Q: A phenylalanine on a helix, with valines and a leucine nearby, marks this site on the YlxR domain-containing protein from Actinomycetes. The binder is a nanobody.

Target sequence: MRTCVGCRSRDLRSDLVRLVARTDDGPAGAAQTAVLVVDVRRSLPGRGAWLHPRMRCLELAERRHAFPRALRLRSALDASGVRQFLVGLGAE

Starting nanobody: QLQLVESGGGLVQAGGSMRLSCAASGTPDDYIPGWHRQAPGKQRELVAKIFRVFTRYDDSVKGRFTISRDNTKNTVYLQMNSLKVEDTAVYYCAAHNVNHAADSYWGQGTQVTVSS

In silico complex, binder last:
């Protein structure tokens, strides 16, 4: 059982996706941006956030600023990859 | 490396049914399997994809086609019912990386021909 960071409901790990942050290094001196990635195998290192694979839950998590808190991030967050994944699934 | 092998294509009359199979070898967990098709003179287009319990279909095939998978055989299926002449195409099994859609694997394709 894990808690969705969007809607805050508990659900089975099989009904949620694990998201982790990866830091993209830019040119020397550039500010780092954390990139949110889908960890399907639940094998990527680091702190994870759990999300229902539904666009509504992503939107709730963004509005509530849940990802920085759950992932202990101070940098800008790029969730575009997760959004593309959800759009591709037709998940509303 | 991930290898995809399609089977099940052929000739079928309009209104008929056909089932395509896509056997995968390798470890595809971070890839989303699906079916695409390319009709003569047209660009390749998505038909269906599946991720766990979630499925997506092109609007032209909704209610007629069903994608499914058998995890014990590492195989993905496309059940095609109520086939139309417009469904005539080469059908490709594909798998796209969940985080980078350009990172993909493709089968060689199987011809489906629907005659009136």
């Amino acid at each position: 059982m894990r808690t969705c960071v969007g809607c805050r409901s508990r659900d089975l790990r099989s009904d949620l996706v694990r998201l982790v942050a990866r830091t993209d290094d830019g040119p020397a001196g550039a500010a780092q941006t954390a990139v949110l990635v889908v960890d399907v195998r639940r094998s990527l290192p680091g702190r994870g956030a759990w999300l229902h694979p539904r666009m509504r839950c992503l939107e709730l998590a963004e509005r509530r600023h849940a990802f920085p808190r759950a992932l202990r991030l101070r940098s800008a967050l790029d969730a575009s990859g997760v959004r593309q994944f959800l759009v591709g699934l037709g998940a509303e | 490396q991930l290898q995809l092998v399609e089977s099940g294509g052929g000739l079928v009359q309009a209104g008929g049914s056909m089932r395509l199979s896509c056997a995968a070898s390798g470890t595809p967990d971070d890839y989303i399997p699906g079916w695409h098709r390319q009709a003569p003179g047209k660009q390749r287009e998505l038909v269906a994809k599946i991720f766990r319990v979630f499925t997506r279909y092109d609007d032209s095939v909704k209610g007629r086609f069903t994608i499914s998978r058998d995890n014990t055989k590492n195989t993905v299926y496309l059940q095609m019912n109520s086939l139309k002449v417009e469904d005539t195409a080469v059908y490709y099994c594909a798998a796209h990386n969940v985080n980078h859609a350009a990172d993909s694997y493709w089968g060689q394709g199987t011809q489906v021909t629907v005659s009136s």

How do they meet?

A: That residue is target Phe85, and binder Ile32, Phe51 and Val98 rest against it. Numbering runs sequentially along each chain, without an antibody scheme. Every structure and binding verdict here comes from computation rather than measurement. Each trial makes a swap in the reference, the best design so far.

Q: How does changing binder phenylalanine 51 to tyrosine affect the bound state?

A: It is predicted to be destabilised. Phe51, in CDR2, lies against target Val17, Val40, Phe85 and Leu89. The tyrosine variant cannot be placed reliably, perhaps because its hydroxyl suits these oily surroundings poorly.

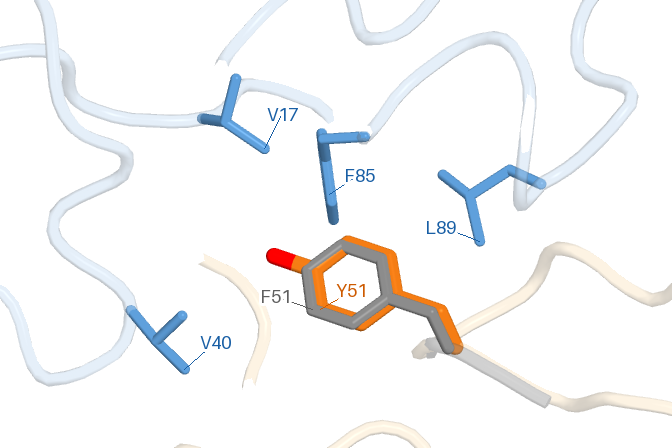
Binder phenylalanine 51 (gray) to tyrosine (orange), with target Val17, Val40, Phe85 and Leu89 (blue). Each close-up shows one of several predicted models, with close polar atoms joined by dashes; the description keeps to bonds found in a majority of the models.

Q: Suppose someone swaps binder aspartate 30 to glutamate. Is that an upgrade?

A: More of a wash, as modelled, so the reference stands. This CDR1 position loses its salt bridge to target Arg41 and only grazes that residue and Val40. Binder Asp29 picks up a bridge to Arg41, which may compensate.

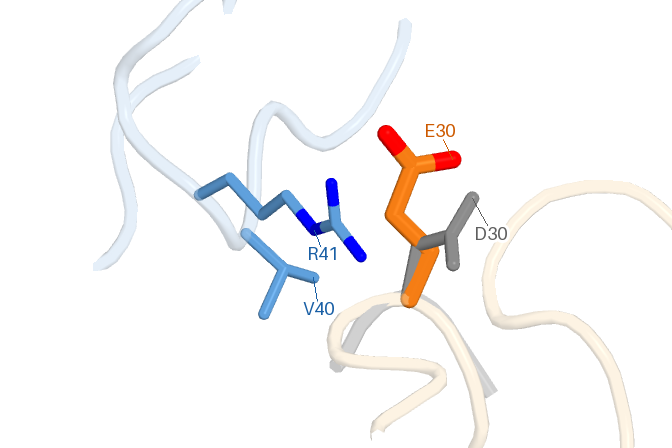
Binder aspartate 30 to glutamate, with target Val40 and Arg41.

Q: Does valine 98 to tryptophan make the nanobody bind better?

A: No, predicted binding is far worse. Val98, in CDR3, nestles against target Val38, Val40 and Phe85. No dependable pose emerges with tryptophan, whose double ring is probably too big for the space.

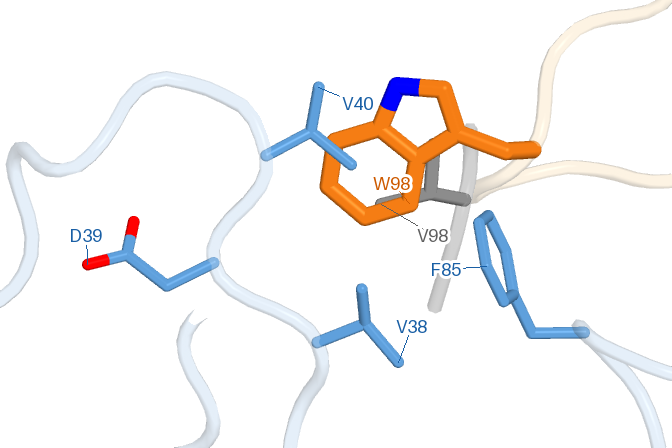
Binder valine 98 to tryptophan, with target Val38, Asp39, Val40 and Phe85.

Q: Would phenylalanine 51 to isoleucine compromise the binder's hold?

A: Yes, severely, in the prediction. The ring's contacts around target Phe85 give way to an uncertain pose. Isoleucine is hydrophobic too, so the reach and flat shape of phenylalanine seem to matter.

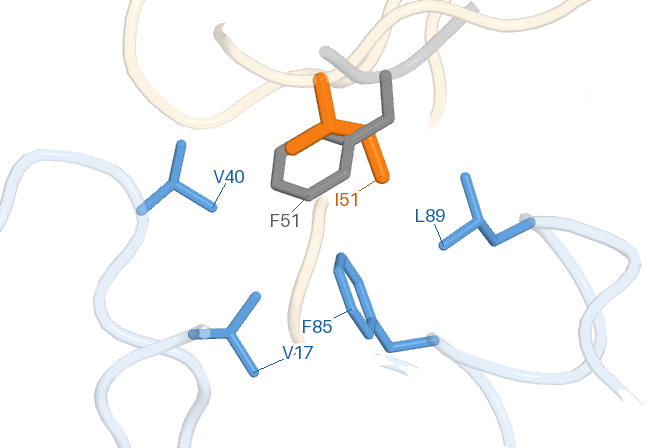
Binder phenylalanine 51 to isoleucine, with target Val17, Val40, Phe85 and Leu89.

Q: How would you characterise the impact of binder valine 53 to asparagine?

A: The modelled complex is stabilised, and this becomes the reference. Valine at this CDR2 position has no lasting target contact, while asparagine brushes target Asp15. A polar amide plausibly makes a better neighbour for that charged residue.

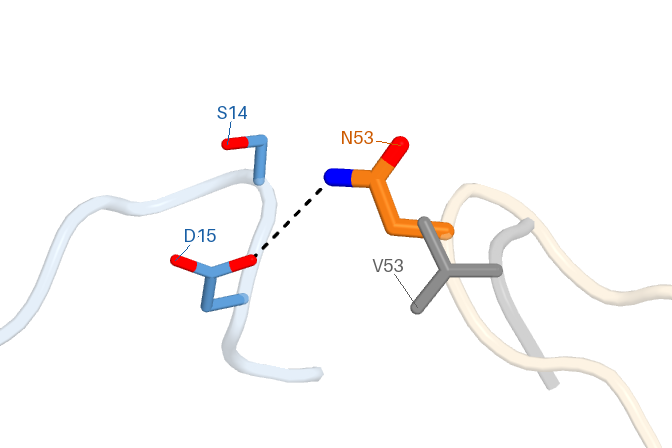
Binder valine 53 to asparagine, with target Ser14 and Asp15.

Q: Would binder histidine 100 to asparagine be an upgrade?

A: No, it is predicted to make little difference, and histidine stays. Neither side chain engages the target steadily from this CDR3 position, which may explain the tolerance.

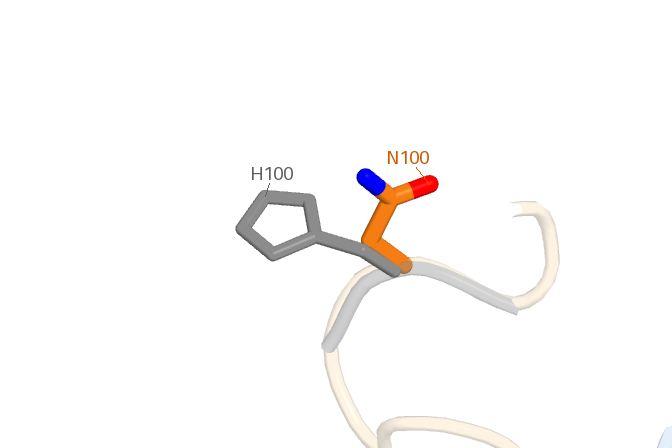
Binder histidine 100 to asparagine, with no target residue near enough to draw.

Q: Does binder proline 28 to isoleucine improve binding?

A: Yes, computed binding goes up, and the swap joins the reference. Pro28, in CDR1, skims target Arg41. Isoleucine has no steady contact itself, but binder Ile32 now reaches target Leu89, suggesting that the loop settles differently.

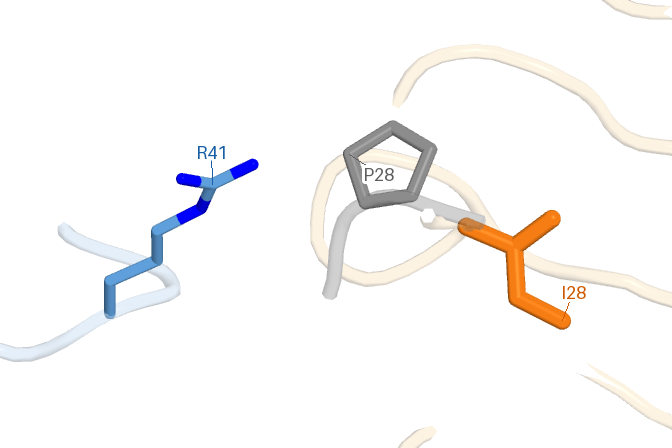
Binder proline 28 to isoleucine, with target Arg41.

Q: Is proline 33 to methionine likely to compromise the binder's hold?

A: Unlikely; the hold is expected to tighten greatly, making this the new reference. Neither residue at this CDR1 position keeps contact with the target. However, binder Ile32 gains target Gly88, and binder Phe54 gains target Val17 and Leu89. Meanwhile binder Phe51 loses target Leu89, and binder Asn53 gives up a hydrogen bond to target Asp15. Proline restricts the backbone, so replacing it may let neighbouring residues seat better.

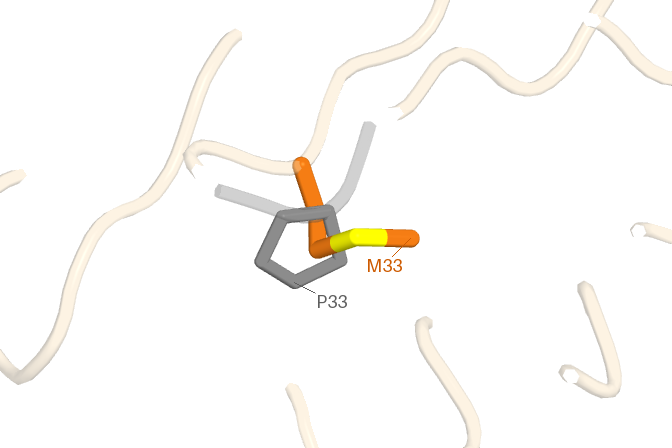
Binder proline 33 to methionine, with no target residue within drawing range.

Q: What does binder valine 98 to leucine do to the bound state?

A: It strongly destabilises it in the model. Valine's fit against target Val38, Val40 and Phe85 is replaced by no trustworthy arrangement. Even an extra carbon and a shifted branch point appear hard to accommodate.

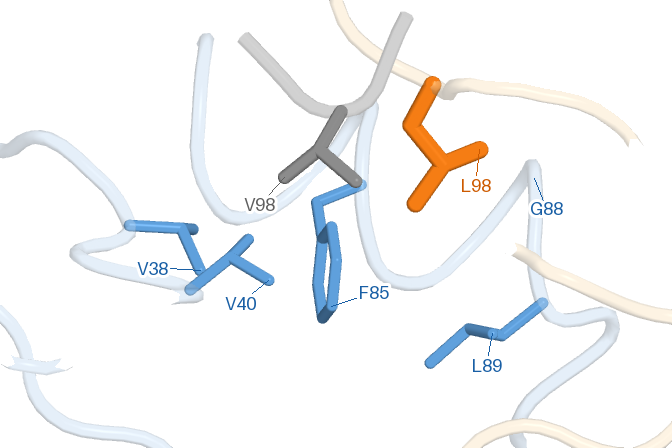
Binder valine 98 to leucine, with target Val38, Val40, Phe85, Gly88 and Leu89.

Q: Suppose the swap is binder arginine 56 to leucine. An upgrade?

A: No, a predicted downgrade. Arg56, in CDR2, lightly touches target Leu89, Gly90 and Ala91. Leucine misses Ala91, and binder Phe54 loses target Leu89. Arginine may help support the packing beside it.

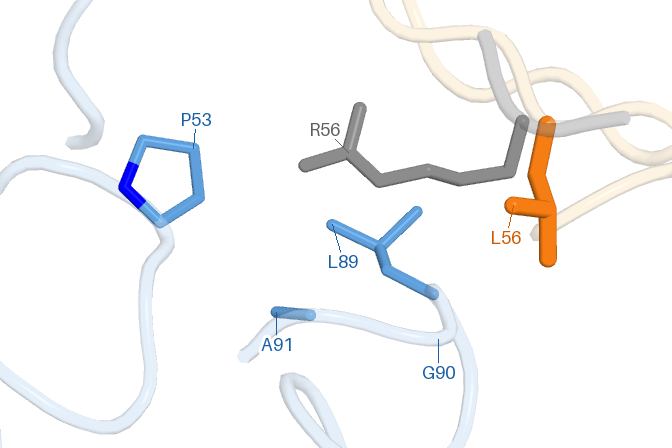
Binder arginine 56 to leucine, with target Pro53, Leu89, Gly90 and Ala91.

Q: Does asparagine 99 to tryptophan help the nanobody bind?

A: No, it is expected to bind far worse. Asn99, in CDR3, lies against target Val38 and hydrogen-bonds to its backbone. The tryptophan variant has no convincing placement; a bulky ring probably cannot stand in for the small amide.

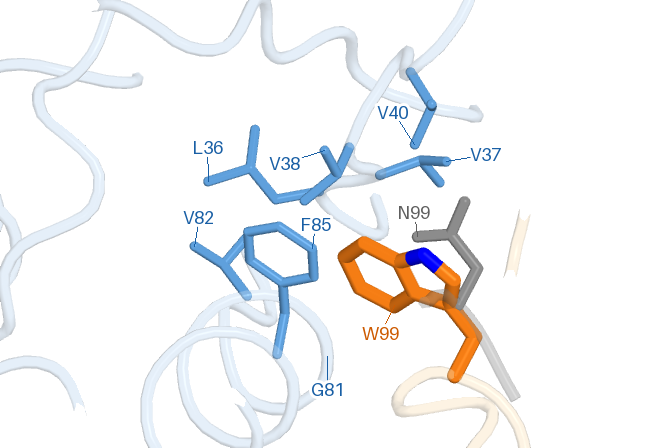
Binder asparagine 99 to tryptophan, with target residues including Val37, Val38, Val40 and Phe85.

Q: Would binder asparagine 99 to tyrosine loosen the hold?

A: Yes, the predicted loss is large. Tyrosine leans on target Val40 but lacks the backbone bond to target Val38. Binder Asn53 gains a hydrogen bond to target Asp15, and binder Phe54 meets target Leu16, yet these apparently cannot make up for it.

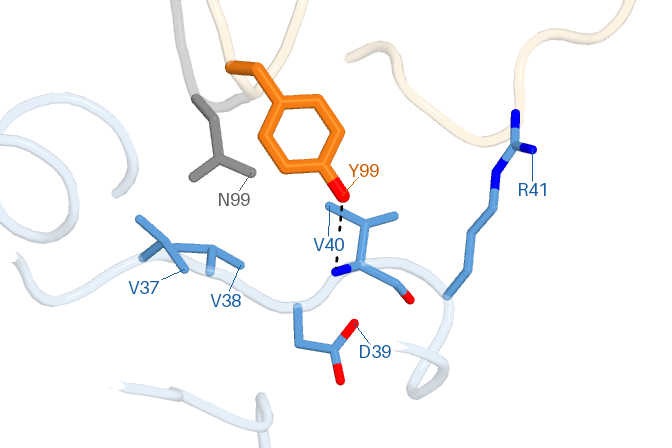
Binder asparagine 99 to tyrosine, with target Val37 through Arg41.

Q: How does the bound state respond to binder arginine 56 to tyrosine?

A: It is computed to be destabilised. Arginine's light touches become firmer contact with target Gly90, and binder Phe54 adds target Leu16. These contacts do not explain the decline.

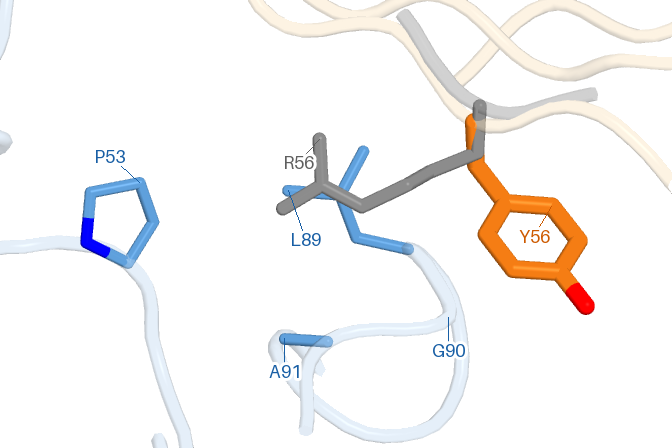
Binder arginine 56 to tyrosine, with target Pro53, Leu89, Gly90 and Ala91.

Q: Would swapping binder valine 98 to proline count as an upgrade?

A: No, a steep downgrade in predicted binding. Valine sits against target Val38, Val40 and Phe85, whereas proline leaves the pose unresolved. Though similar in size, proline lacks valine's fork and constrains the backbone, either of which could spoil the fit.

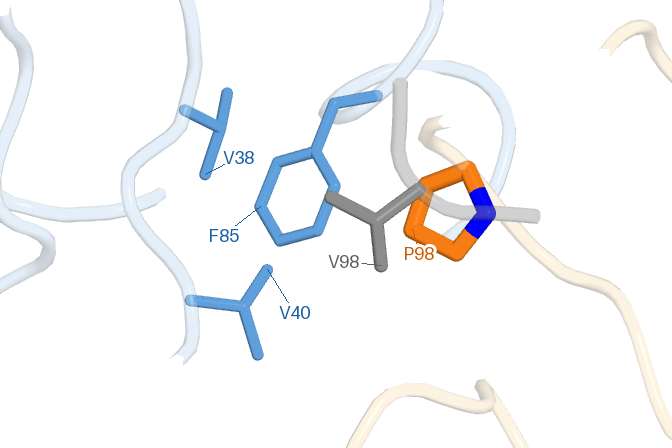
Binder valine 98 to proline, with target Val38, Val40 and Phe85.

Q: On the current reference, does binder aspartate 30 to glutamate give better binding?

A: No, modelled binding again stays about the same, and aspartate remains. Glutamate trades the salt bridge with target Arg41 for contact with target Val40, while binder Val98 loses target Val38 and Val40. That particular bridge seems dispensable.

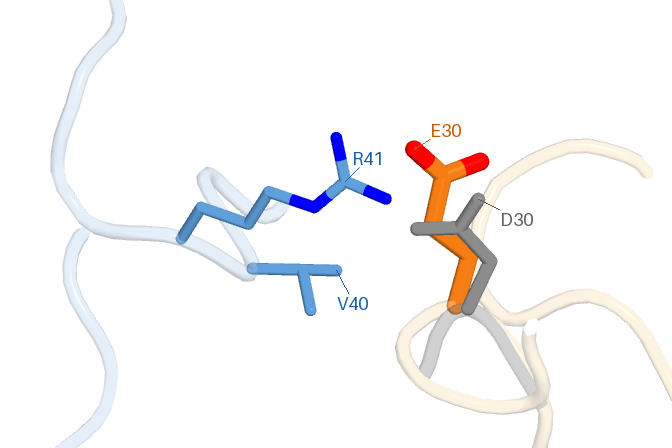
Binder aspartate 30 to glutamate, beside target Val40 and Arg41.

Q: Would phenylalanine 51 to glutamine weaken the binder's hold?

A: Yes, the predicted hold is far weaker. In the reference, the ring presses against target Val40 and Phe85; with glutamine, the binder finds no reliable position. A flexible, polar side chain is probably a poor partner for this hydrophobic surface.

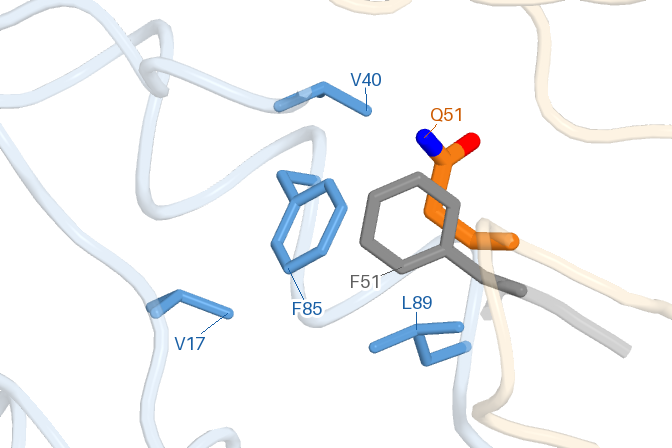
Binder phenylalanine 51 to glutamine, with target Val17, Val40, Phe85 and Leu89.

Q: What is the impact of binder alanine 101 to proline on the bound state?

A: It is essentially unaltered in the model, so the reference keeps alanine. At this CDR3 position, a glancing contact with target Gln84 becomes closer with proline, to no evident benefit.

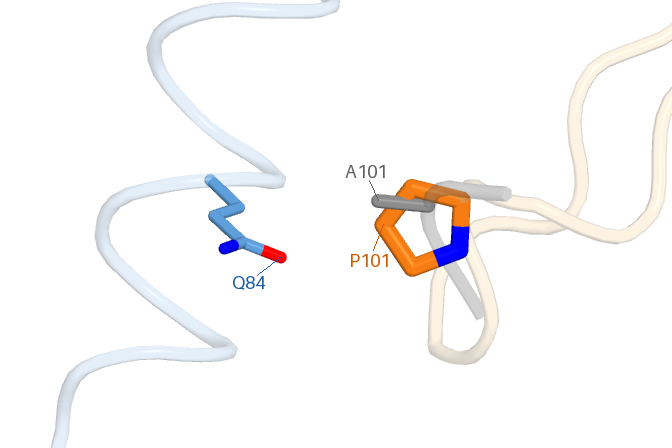
Binder alanine 101 to proline, with target Gln84.

Q: Suppose someone changes binder isoleucine 32 to asparagine. Is that an upgrade?

A: No, a major downgrade, as computed. Ile32, in CDR1, rests on target Phe85, Gly88 and Leu89, and asparagine replaces that packing with a hydrogen bond to the Gly88 backbone. Binder Phe51 regains target Leu89, but binder Phe54 loses it, and binder Val98 loses target Val38 and Val40. The polar bond seems a poor exchange for hydrophobic cover along this helix.

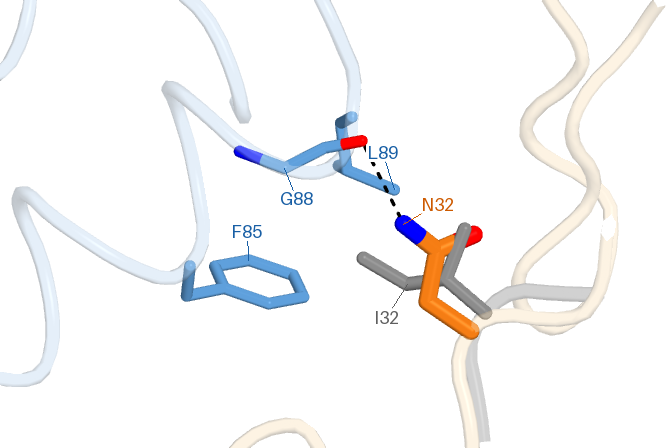
Binder isoleucine 32 to asparagine, with target Phe85, Gly88 and Leu89.

Q: Does arginine 52 to tyrosine make the nanobody bind better?

A: No, it is predicted to bind far worse. Arg52, in CDR2, hydrogen-bonds to the backbone of target Ser14 and Leu16, although it sits near the like charge of target Arg42. Tyrosine lies against target Val40 instead. Losing the backbone bonds probably outweighs any relief from repulsion.

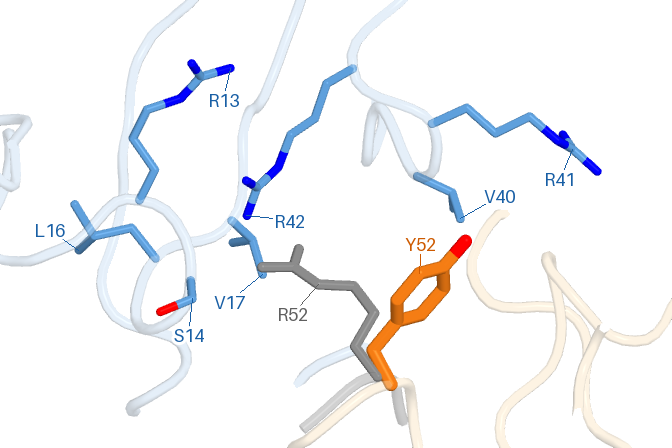
Binder arginine 52 to tyrosine, with target residues including Ser14, Leu16, Val40 and Arg42.

Q: Which design comes out best overall?

A: The one combining valine 53 to asparagine, proline 28 to isoleucine and proline 33 to methionine. It is predicted to bind far better than the start, with a confidently modelled interface.

Final nanobody: QLQLVESGGGLVQAGGSMRLSCAASGTIDDYIMGWHRQAPGKQRELVAKIFRNFTRYDDSVKGRFTISRDNTKNTVYLQMNSLKVEDTAVYYCAAHNVNHAADSYWGQGTQVTVSS

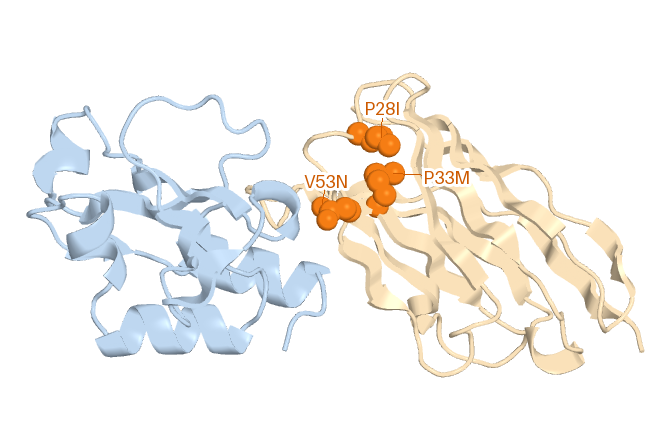
The whole final complex, with the target pale blue, the binder pale orange and the side chains that differ from the start as orange spheres.

Q: So what does this target want from a binder?

A: The predictions favour closely fitted hydrophobic side chains around target Phe85: isoleucine at binder position 32, phenylalanine at 51 and compact valine at 98, with binder Phe54 extending the packing. They also favour hydrogen bonds to the target backbone from binder Arg52 and Asn99. Binder Lys49 and Asn53 add such bonds in the final model, to target Gly88 and Ser14 respectively. In CDR1, isoleucine at 28 and methionine at 33 do better than proline, probably indirectly. Arginine is preferred at binder position 56, while 30, 100 and 101 tolerate the swaps tried. The models argue against polar groups at 32 or 51, a different shape at 51 or 98, and aromatic rings at 52 or 99.